A protein surface that mixes greasy side chains, exposed strand backbone and scattered charges asks a binder to do several things at once: cover the hydrocarbon, supply hydrogen bonds and accommodate the ions. This was the problem posed by a site on dienelactone hydrolase from Enterobacteriaceae, approached here with an 85-residue minibinder. All structures were generated by modelling, and all effects on binding were predicted from them rather than measured.

Target sequence: MKHIQIRNSDMAWHIAANIQFPPNFDESKQYPAIISVHPFGSCKEQTSGNIYGKALAEKGYVVLAYDASFQGESGGEPRWIEDPTQRVEDISRVIDYAVTLPYVDAERIGVLGVCGGGWLCH

Starting binder: QYITPEEAKEKIKEVDPEFGDDELLAIFEVLLEELKKEAEEDGDEIYIDIEGYKDKEIKGRKYPDFPIRVKIGDKEIYFNLSDLQ

Backbone model:
């Protein structure tokens, strides 16, 4: 797993993300990718998202899980607020970053949001 | 409204050609493998509700949005699957 910070010159703060790689990862190849979006009030390390993200990585997907702005390790103030408009900007930034990766097939990108299970939505 | 996993696969196949290379079905099958592990652990059955296909817009780009509600015993899990084209 690789920890990264996404920040372009036009971003006021960074987006923290983790990249999970398929087994026998070969950076000279291109892989399909999954952008994993955490639910409100959670983070990129949430248990349910990690289970499904890990399963997808084991099946050959490059999985990028990120913290929304104001949450977890991503920047932005005030902390722990939910801003739907900023969430749209955040996912757009992560997608734009993912398509620049030489090992990501820009034509095969999915987005996965997970909410539920006994751990997340009581 | 709730259907079986096999019925859900058929519904996804009807939508998947619009999203390209059968990615939605492939992703769903991976998720289903994990859901089966949870169901086996608790001795529960899996029921799925696919509430329909909607366009999702991210910063001026339209992407298909495929909301899936899964019930396993007393748990509910919601997936949103999108295939960026």
């Amino acid at each position: 797993m690789k920890h990264i910070q996404i920040r372009n010159s036009d971003m006021a703060w960074h987006i923290a993300a983790n990249i999970q790689f398929p087994p026998n990862f070969d950076e000279s190849k291109q892989y399909p990718a999954i952008i994993s979006v955490h639910p409100f009030g959670s983070c990129k390390e949430q248990t349910s998202g990690n289970i499904y993200g890990k399963a997808l990585a084991e099946k050959g997907y490059v999985v990028l899980a990120y913290d929304a702005s104001f949450q977890g390790e991503s920047g932005g103030e005030p902390r722990w607020i939910e801003d739907p408009t900023q969430r749209v900007e955040d996912i757009s930034r992560v997608i734009d970053y993912a398509v620049t990766l030489p090992y990501v097939d820009a034509e095969r990108i999915g987005v996965l949001g997970v909410c539920g299970g006994g751990w997340l939505c009581h | 409204q709730y259907i079986t996993p096999e019925e859900a696969k058929e519904k996804i196949k009807e939508v998947d050609p619009e999203f390209g290379d059968d990615e939605l079905l492939a992703i769903f099958e991976v998720l289903l493998e994990e859901l089966k592990k949870e169901a086996e652990e608790d001795g529960d059955e899996i029921y799925i509700d696919i509430e329909g296909y909607k366009d999702k817009e991210i910063k001026g780009r339209k992407y298909p949005d495929f909301p899936i509600r899964v019930k396993i015993g007393d748990k509910e899990i919601y997936f949103n699957l999108s295939d960026l084209q």

In the starting model, the binder's second helix lay against target Tyr52, Ala55 and Leu56. Its third strand paired with the target backbone between Val111 and Gly117, and a loop reached target Glu89 and Asp96. Each round mutated the incumbent, the best design so far, and was compared with it.

## Round 1: p.Leu84Glu

With p.Leu84Glu, binding was expected to decrease relative to the incumbent. Binder Leu84, just beyond the third strand, had nestled against target Ile95, Ile109 and Val111. Glutamate kept the backbone hydrogen bond to Ile109 but lost that packing, probably because a carboxylate is costly to bury among hydrocarbons. The starting design stayed.

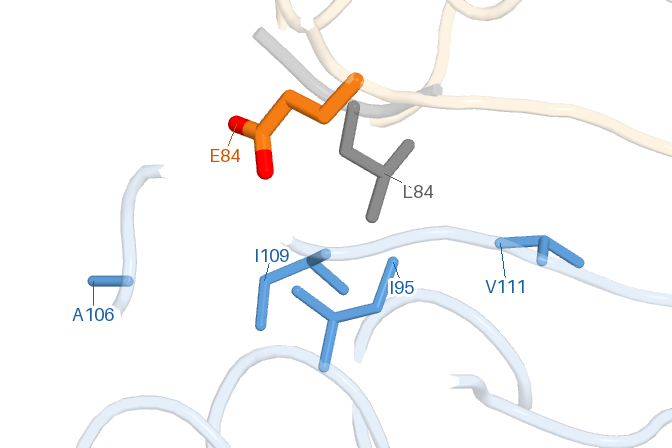
Binder p.Leu84Glu near target Ile95, Ile109 and Val111, with the old side chain in gray, the new one in orange and target residues in blue. The close-ups each come from a single predicted structure, whose polar contacts are dashed; the text counts only contacts that most of the models share.

## Round 2: p.Glu33Asn

Given p.Glu33Asn, predicted binding dropped. Glu33, on the binder's second helix, had formed a salt bridge with target Lys59. The shorter, neutral asparagine found no lasting partner, suggesting that the charge pair was useful. Glutamate was retained.

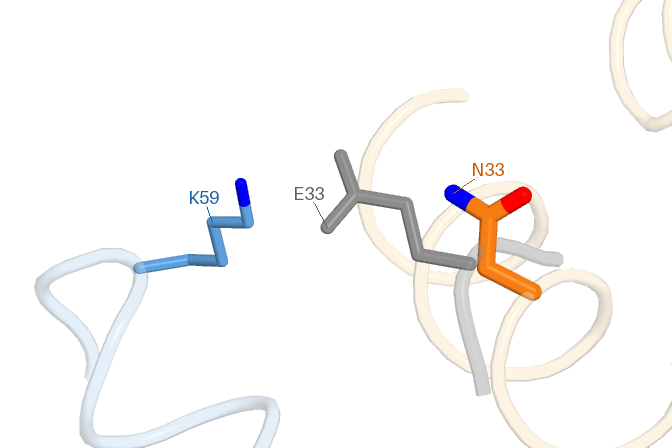
Binder p.Glu33Asn beside target Lys59.

## Round 3: p.Ala26Arg

The affinity forecast for p.Ala26Arg was an improvement over the incumbent. Ala26, on the same helix, had only grazed target Tyr61. Arginine brought a positive charge near target Arg108, normally an unfavorable arrangement, and binder Glu76 lost its backbone bond to target Gly117. These contacts did not explain the gain. Arg26 was carried forward.

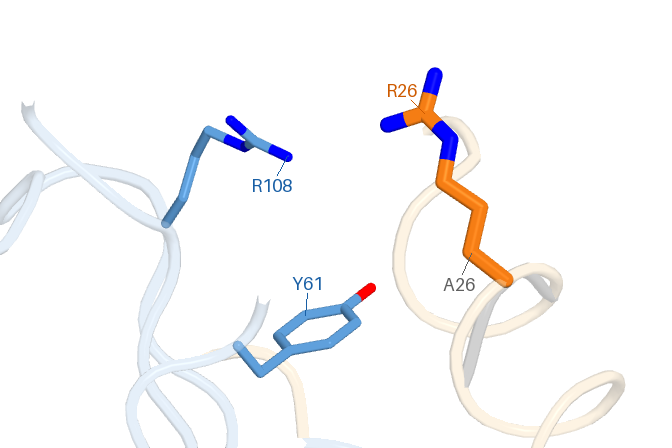
Binder p.Ala26Arg with target Tyr61 and Arg108.

## Round 4: p.Glu23Asp and p.Tyr78Thr

Modelling p.Glu23Asp with p.Tyr78Thr suggested much poorer binding. In the binder's helix, Glu23 had hydrogen-bonded to target Tyr61 and paired with Arg108. In its strand, Tyr78 had bonded to the backbone of target Cys115 and rested on Cys115 and Cys121. Both side chains became smaller, and the variant could not be placed reliably on the target. Neither mutation could be blamed individually, and both were dropped.

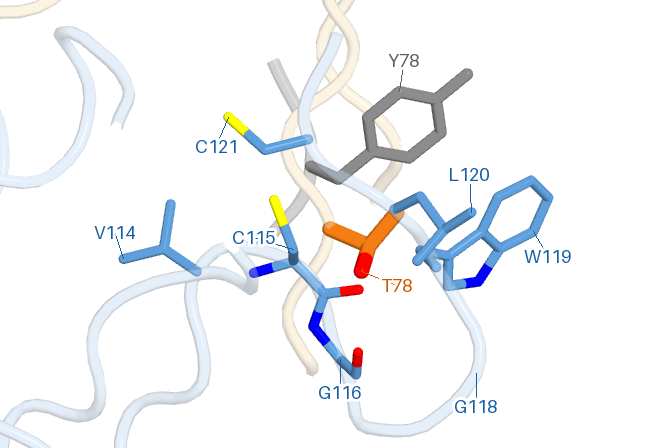
Binder p.Tyr78Thr near target Cys115, Trp119 and Cys121.

## Round 5: p.Val30Ile and p.Tyr63Phe

Within the binder, p.Val30Ile and p.Tyr63Phe together sharply decreased predicted affinity. Isoleucine preserved valine's helix contacts with target Ala55, Leu56 and Lys59. In the loop, Tyr63 had lacked a steady partner, whereas phenylalanine reached target Ile95 and Val111. Binder Tyr78 lost its packing against target Cys115, but the contacts offered no convincing reason for so large a fall. The pair was rejected.

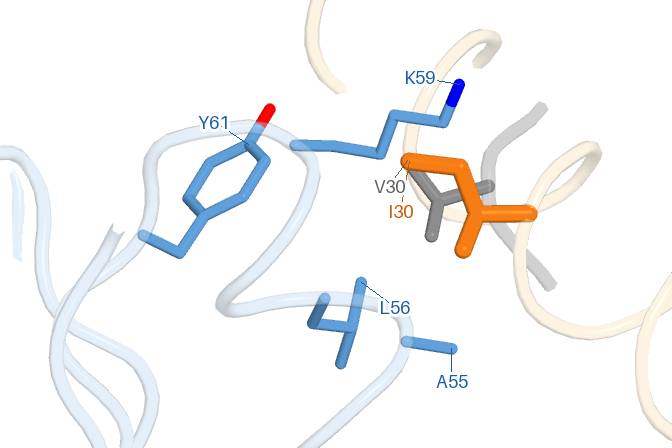
Binder p.Val30Ile among target Ala55, Leu56, Lys59 and Tyr61.

## Round 6: p.Tyr78Ile

Once p.Tyr78Ile was introduced, binding was expected to fall far below the incumbent's. The binder's tyrosine had lain against target Cys115 and Cys121; with isoleucine, no trustworthy binding arrangement emerged. Like threonine, isoleucine branches close to the backbone and lacks a broad, flat ring, so shape may have mattered more than greasiness. Tyr78 stayed.

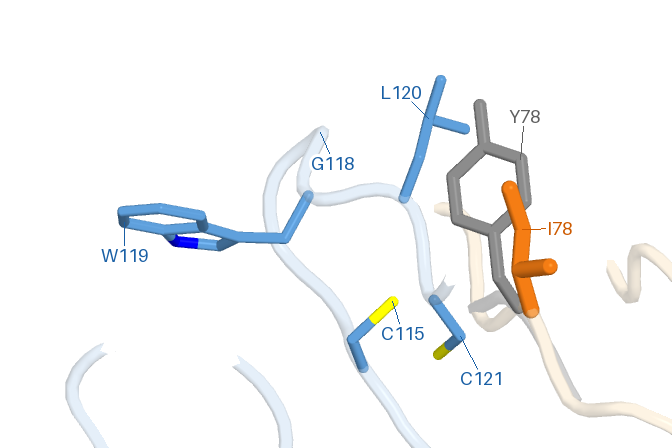
Binder p.Tyr78Ile, laid onto the earlier design's pose, near target Cys115, Trp119 and Cys121.

## Round 7: p.Asp83Leu

Predicted binding rose with p.Asp83Leu. At this position in the binder's third strand, both residues merely brushed target Ile109 and Gly110. Binder Phe79 gained packing on target Leu112, although Tyr78, Ser82 and Leu84 each lost some. Removing a charge beside a nonpolar surface may have helped, and leucine generally suits strands better than aspartate. Leu83 joined Arg26 in the incumbent.

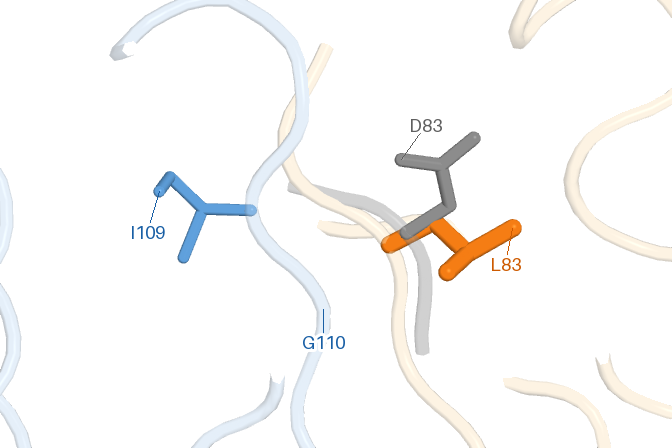
Binder p.Asp83Leu beside target Ile109 and Gly110.

## Round 8: p.Glu34Tyr and p.Ile77Tyr

For p.Glu34Tyr with p.Ile77Tyr, the affinity prediction was a steep decline. Binder Glu34 had lain across target Ile51, Tyr52 and Ala55, and its replacement no longer met Ala55. On the binder's strand, Tyr77 settled against target Gly116 and Gly117, whereas isoleucine had skimmed Tyr52 and Val114. Binder Ile27 also lost target Leu56. The added bulk may have unseated the helix, but the mutations were not separated. Neither was kept.

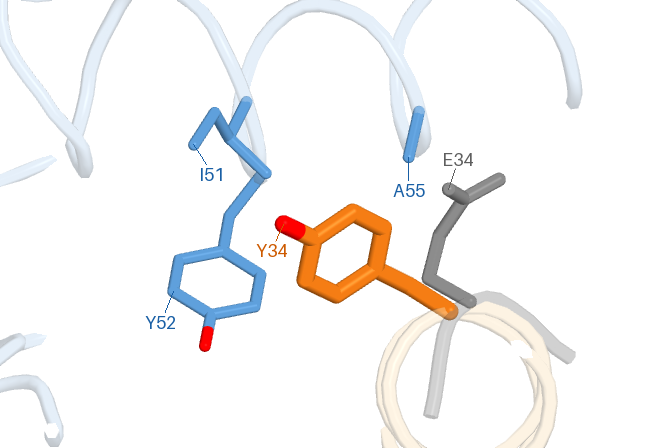
Binder p.Glu34Tyr against target Ile51, Tyr52 and Ala55.

## Round 9: p.Val30Ile

Modelling p.Val30Ile alone suggested essentially unchanged binding. The extra carbon let this helix residue reach target Tyr61 as well as Ala55, Leu56 and Lys59, while binder Ile27 lost touch with target Ile34. Packing seemed to be redistributed without net benefit, so Val30 remained.

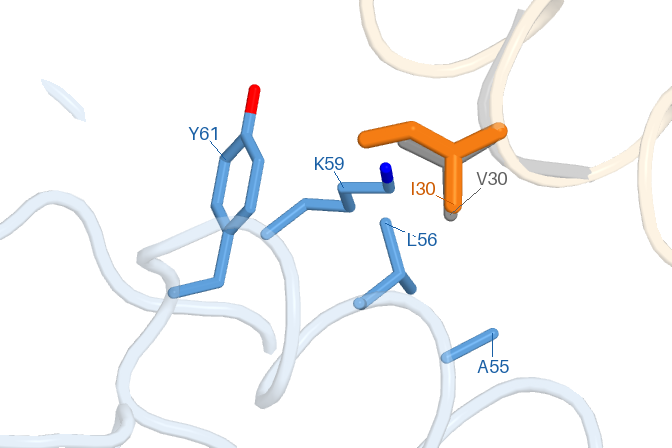
Binder p.Val30Ile with target Ala55, Leu56, Lys59 and Tyr61.

## Round 10: p.Lys59Arg

In the binder's loop, p.Lys59Arg did not appreciably alter predicted affinity. Arginine preserved lysine's salt bridge to target Glu89 and added packing on Ser92, but also approached the positive target Arg93. Attraction and repulsion may have balanced, or either cation may simply have sufficed. The incumbent stood.

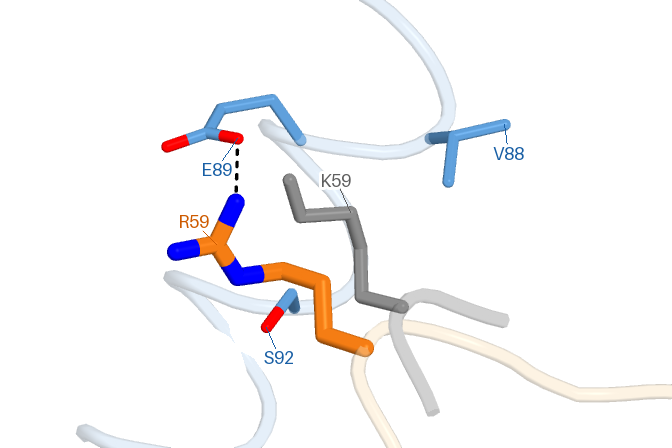
Binder p.Lys59Arg near target Val88, Glu89 and Ser92.

## Round 11: p.Val30Phe and p.Leu84Ile

With p.Val30Phe and p.Leu84Ile combined, binding was expected to decrease. The phenylalanine reached target Tyr61 but gave up Ala55. Binder Ile84 kept the backbone bond and packing at target Ile109 and added Ile95 and Val111, while binder Tyr63 lost its contact with Ile95. The ring may have been too bulky for the helix face, though either mutation could have been responsible. Both were discarded.

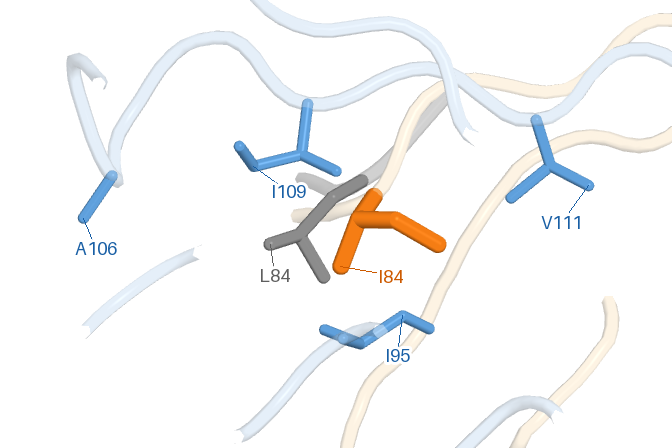
Binder p.Leu84Ile near target Ile95, Ile109 and Val111.

## Round 12: p.Glu23Tyr

Computed binding dropped with p.Glu23Tyr. Tyrosine lay against target Gly110 and hydrogen-bonded to its backbone, but abandoned glutamate's hydrogen bond to target Tyr61 and salt bridge to Arg108. A neutral ring apparently could not replace a carboxylate that served both partners. Binder Glu23 was retained.

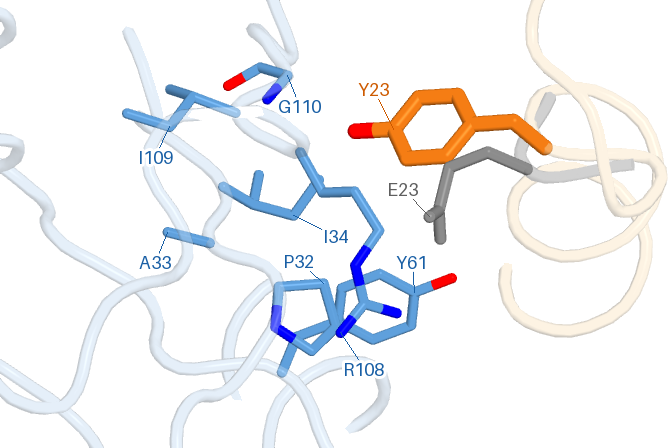
Binder p.Glu23Tyr among target Tyr61, Arg108 and Gly110.

## Round 13: p.Ile46Leu

The affinity forecast for p.Ile46Leu showed no real departure from the incumbent. Neither residue, in the binder's first strand, made steady contact with the target, and packing shifted only modestly elsewhere. This was consistent with a conservative swap away from the interface. Ile46 stayed.

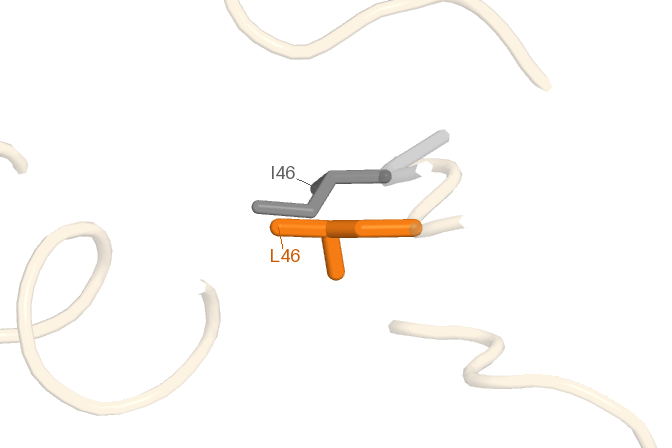
Binder p.Ile46Leu, with no target residue close enough to be drawn.

## Round 14: p.Val30Ile and p.Lys59Arg

Modelling p.Val30Ile together with p.Lys59Arg suggested about the same binding. Ile30 again reached target Tyr61 while binder Ile27 lost target Ile34. This time binder Arg59 hydrogen-bonded to target Ser92 and paired with Asp96 instead of Glu89, hinting that either acid could serve. As when tried separately, neither mutation was adopted.

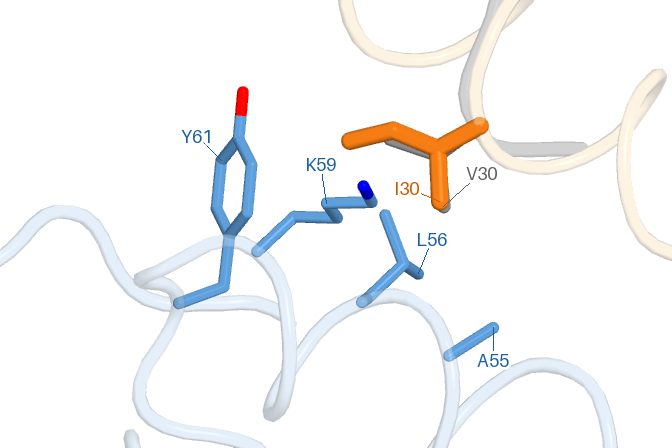
Binder p.Val30Ile beside target Ala55, Leu56, Lys59 and Tyr61.

## Round 15: p.Ile27Phe and p.Asn80Thr

Together, p.Ile27Phe and p.Asn80Thr decreased the binder's predicted affinity. Phenylalanine kept the helix's contacts with target Ile34 and Leu56 but exchanged Tyr61 for Leu112, and binder Glu23 also lost its hold on Tyr61. On the strand, threonine preserved the backbone bond to target Gly113 and added packing there. Disruption around Tyr61 was a plausible cause, although neither mutation was tested alone. The incumbent remained.

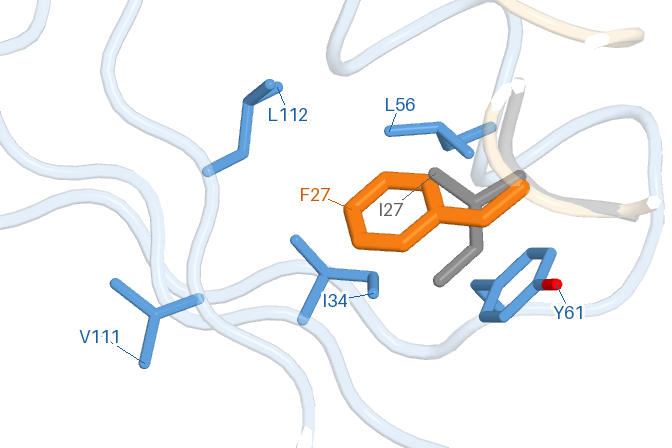
Binder p.Ile27Phe among target Ile34, Leu56, Tyr61 and Leu112.

## Round 16: p.Leu81Tyr

Once p.Leu81Tyr was made, binding was expected to weaken. Leu81, in the binder's third strand, had only lightly met target Val111 and Leu112. Tyrosine pressed against target Ile34, Gly110 and Leu112, but binder Ile27 lost target Leu56 and binder Phe79 lost Leu112. The larger ring seemed to gain its contacts by displacing its neighbors. Leucine was kept.

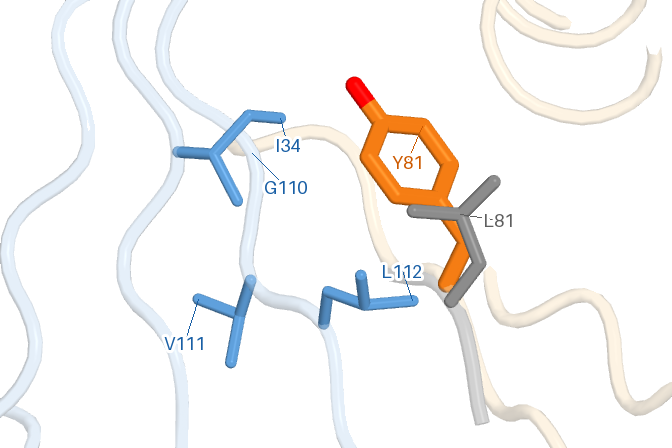
Binder p.Leu81Tyr near target Ile34, Gly110, Val111 and Leu112.

## Round 17: p.Tyr63Phe and p.Ser82Leu

Given p.Tyr63Phe and p.Ser82Leu, predicted binding rose. Binder Tyr63 had touched target Ile95, and phenylalanine extended this to Ile109 and Val111. Leu82 kept serine's backbone bond to Val111, while binder Ile58 gained packing on target Ser92 and Ile95. Removing hydroxyl groups may have suited this oily patch. However, Phe63 had also appeared in the much poorer variant of round 5, on an earlier incumbent, so the gain could be credited only to the pair in this setting. Both were carried forward.

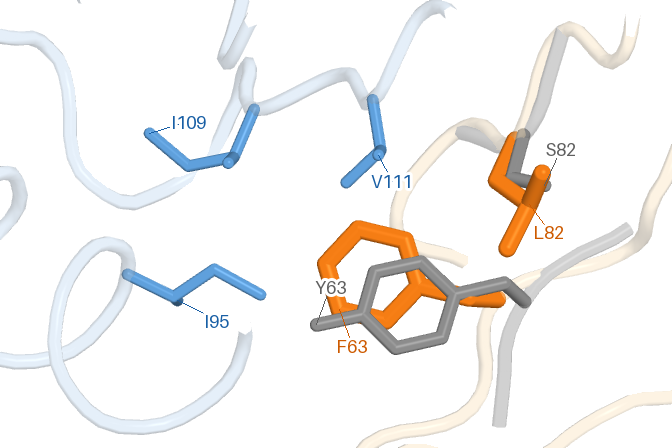
Binder p.Tyr63Phe and p.Ser82Leu near target Ile95, Ile109 and Val111.

## The resulting design

The best design overall carried p.Ala26Arg, p.Tyr63Phe, p.Ser82Leu and p.Asp83Leu. It was predicted to bind far better than the starting binder, and its interface was modelled with confidence.

Final binder: QYITPEEAKEKIKEVDPEFGDDELLRIFEVLLEELKKEAEEDGDEIYIDIEGYKDKEIKGRKFPDFPIRVKIGDKEIYFNLLLLQ

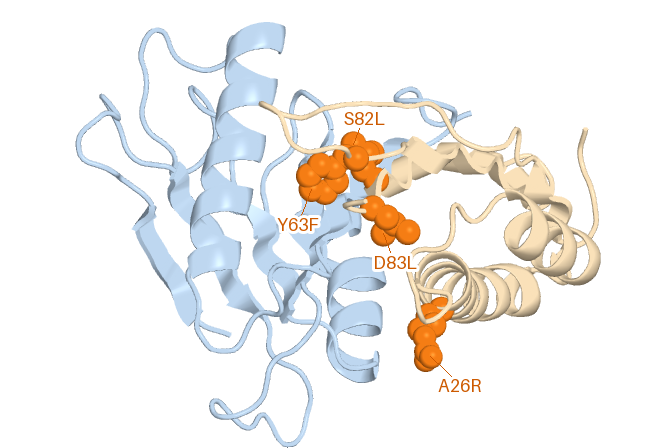
The whole final complex, with the target in pale blue, the binder in pale orange and side chains that differ from the start as orange spheres.

## What the predictions favored

The models favored a binder strand, from Glu76 to Leu84, bonded along the target backbone from Gly117 to Ile109. Tyrosine was preferred at binder position 78, where both smaller, branched replacements came with large predicted losses. Nonpolar residues suited the surface around target Ile95, Ile109 and Val111: leucine at binder positions 83 and 84, and Phe63 together with Leu82. Acidic side chains at 83 or 84 were disfavored.

Over target Tyr52, Ala55, Leu56 and Leu112, the interface rested on binder Ile27, Val30, Leu31, Glu34 and Phe79, with isoleucine also tolerated at 30. Variants that added rings at binder positions 27, 30, 34, 77 or 81 all fared worse, although only Tyr81 was tested alone.

Around this core, the predictions favored keeping binder Glu23 facing target Tyr61 and Arg108, and binder Glu33 facing target Lys59. Either lysine or arginine served at binder position 59, and binder Arg61 paired with target Asp96. Arg26 was favored for reasons the contacts left unclear. The changes to avoid were those that broke the glutamates' salt bridges or added bulk at the expense of existing packing.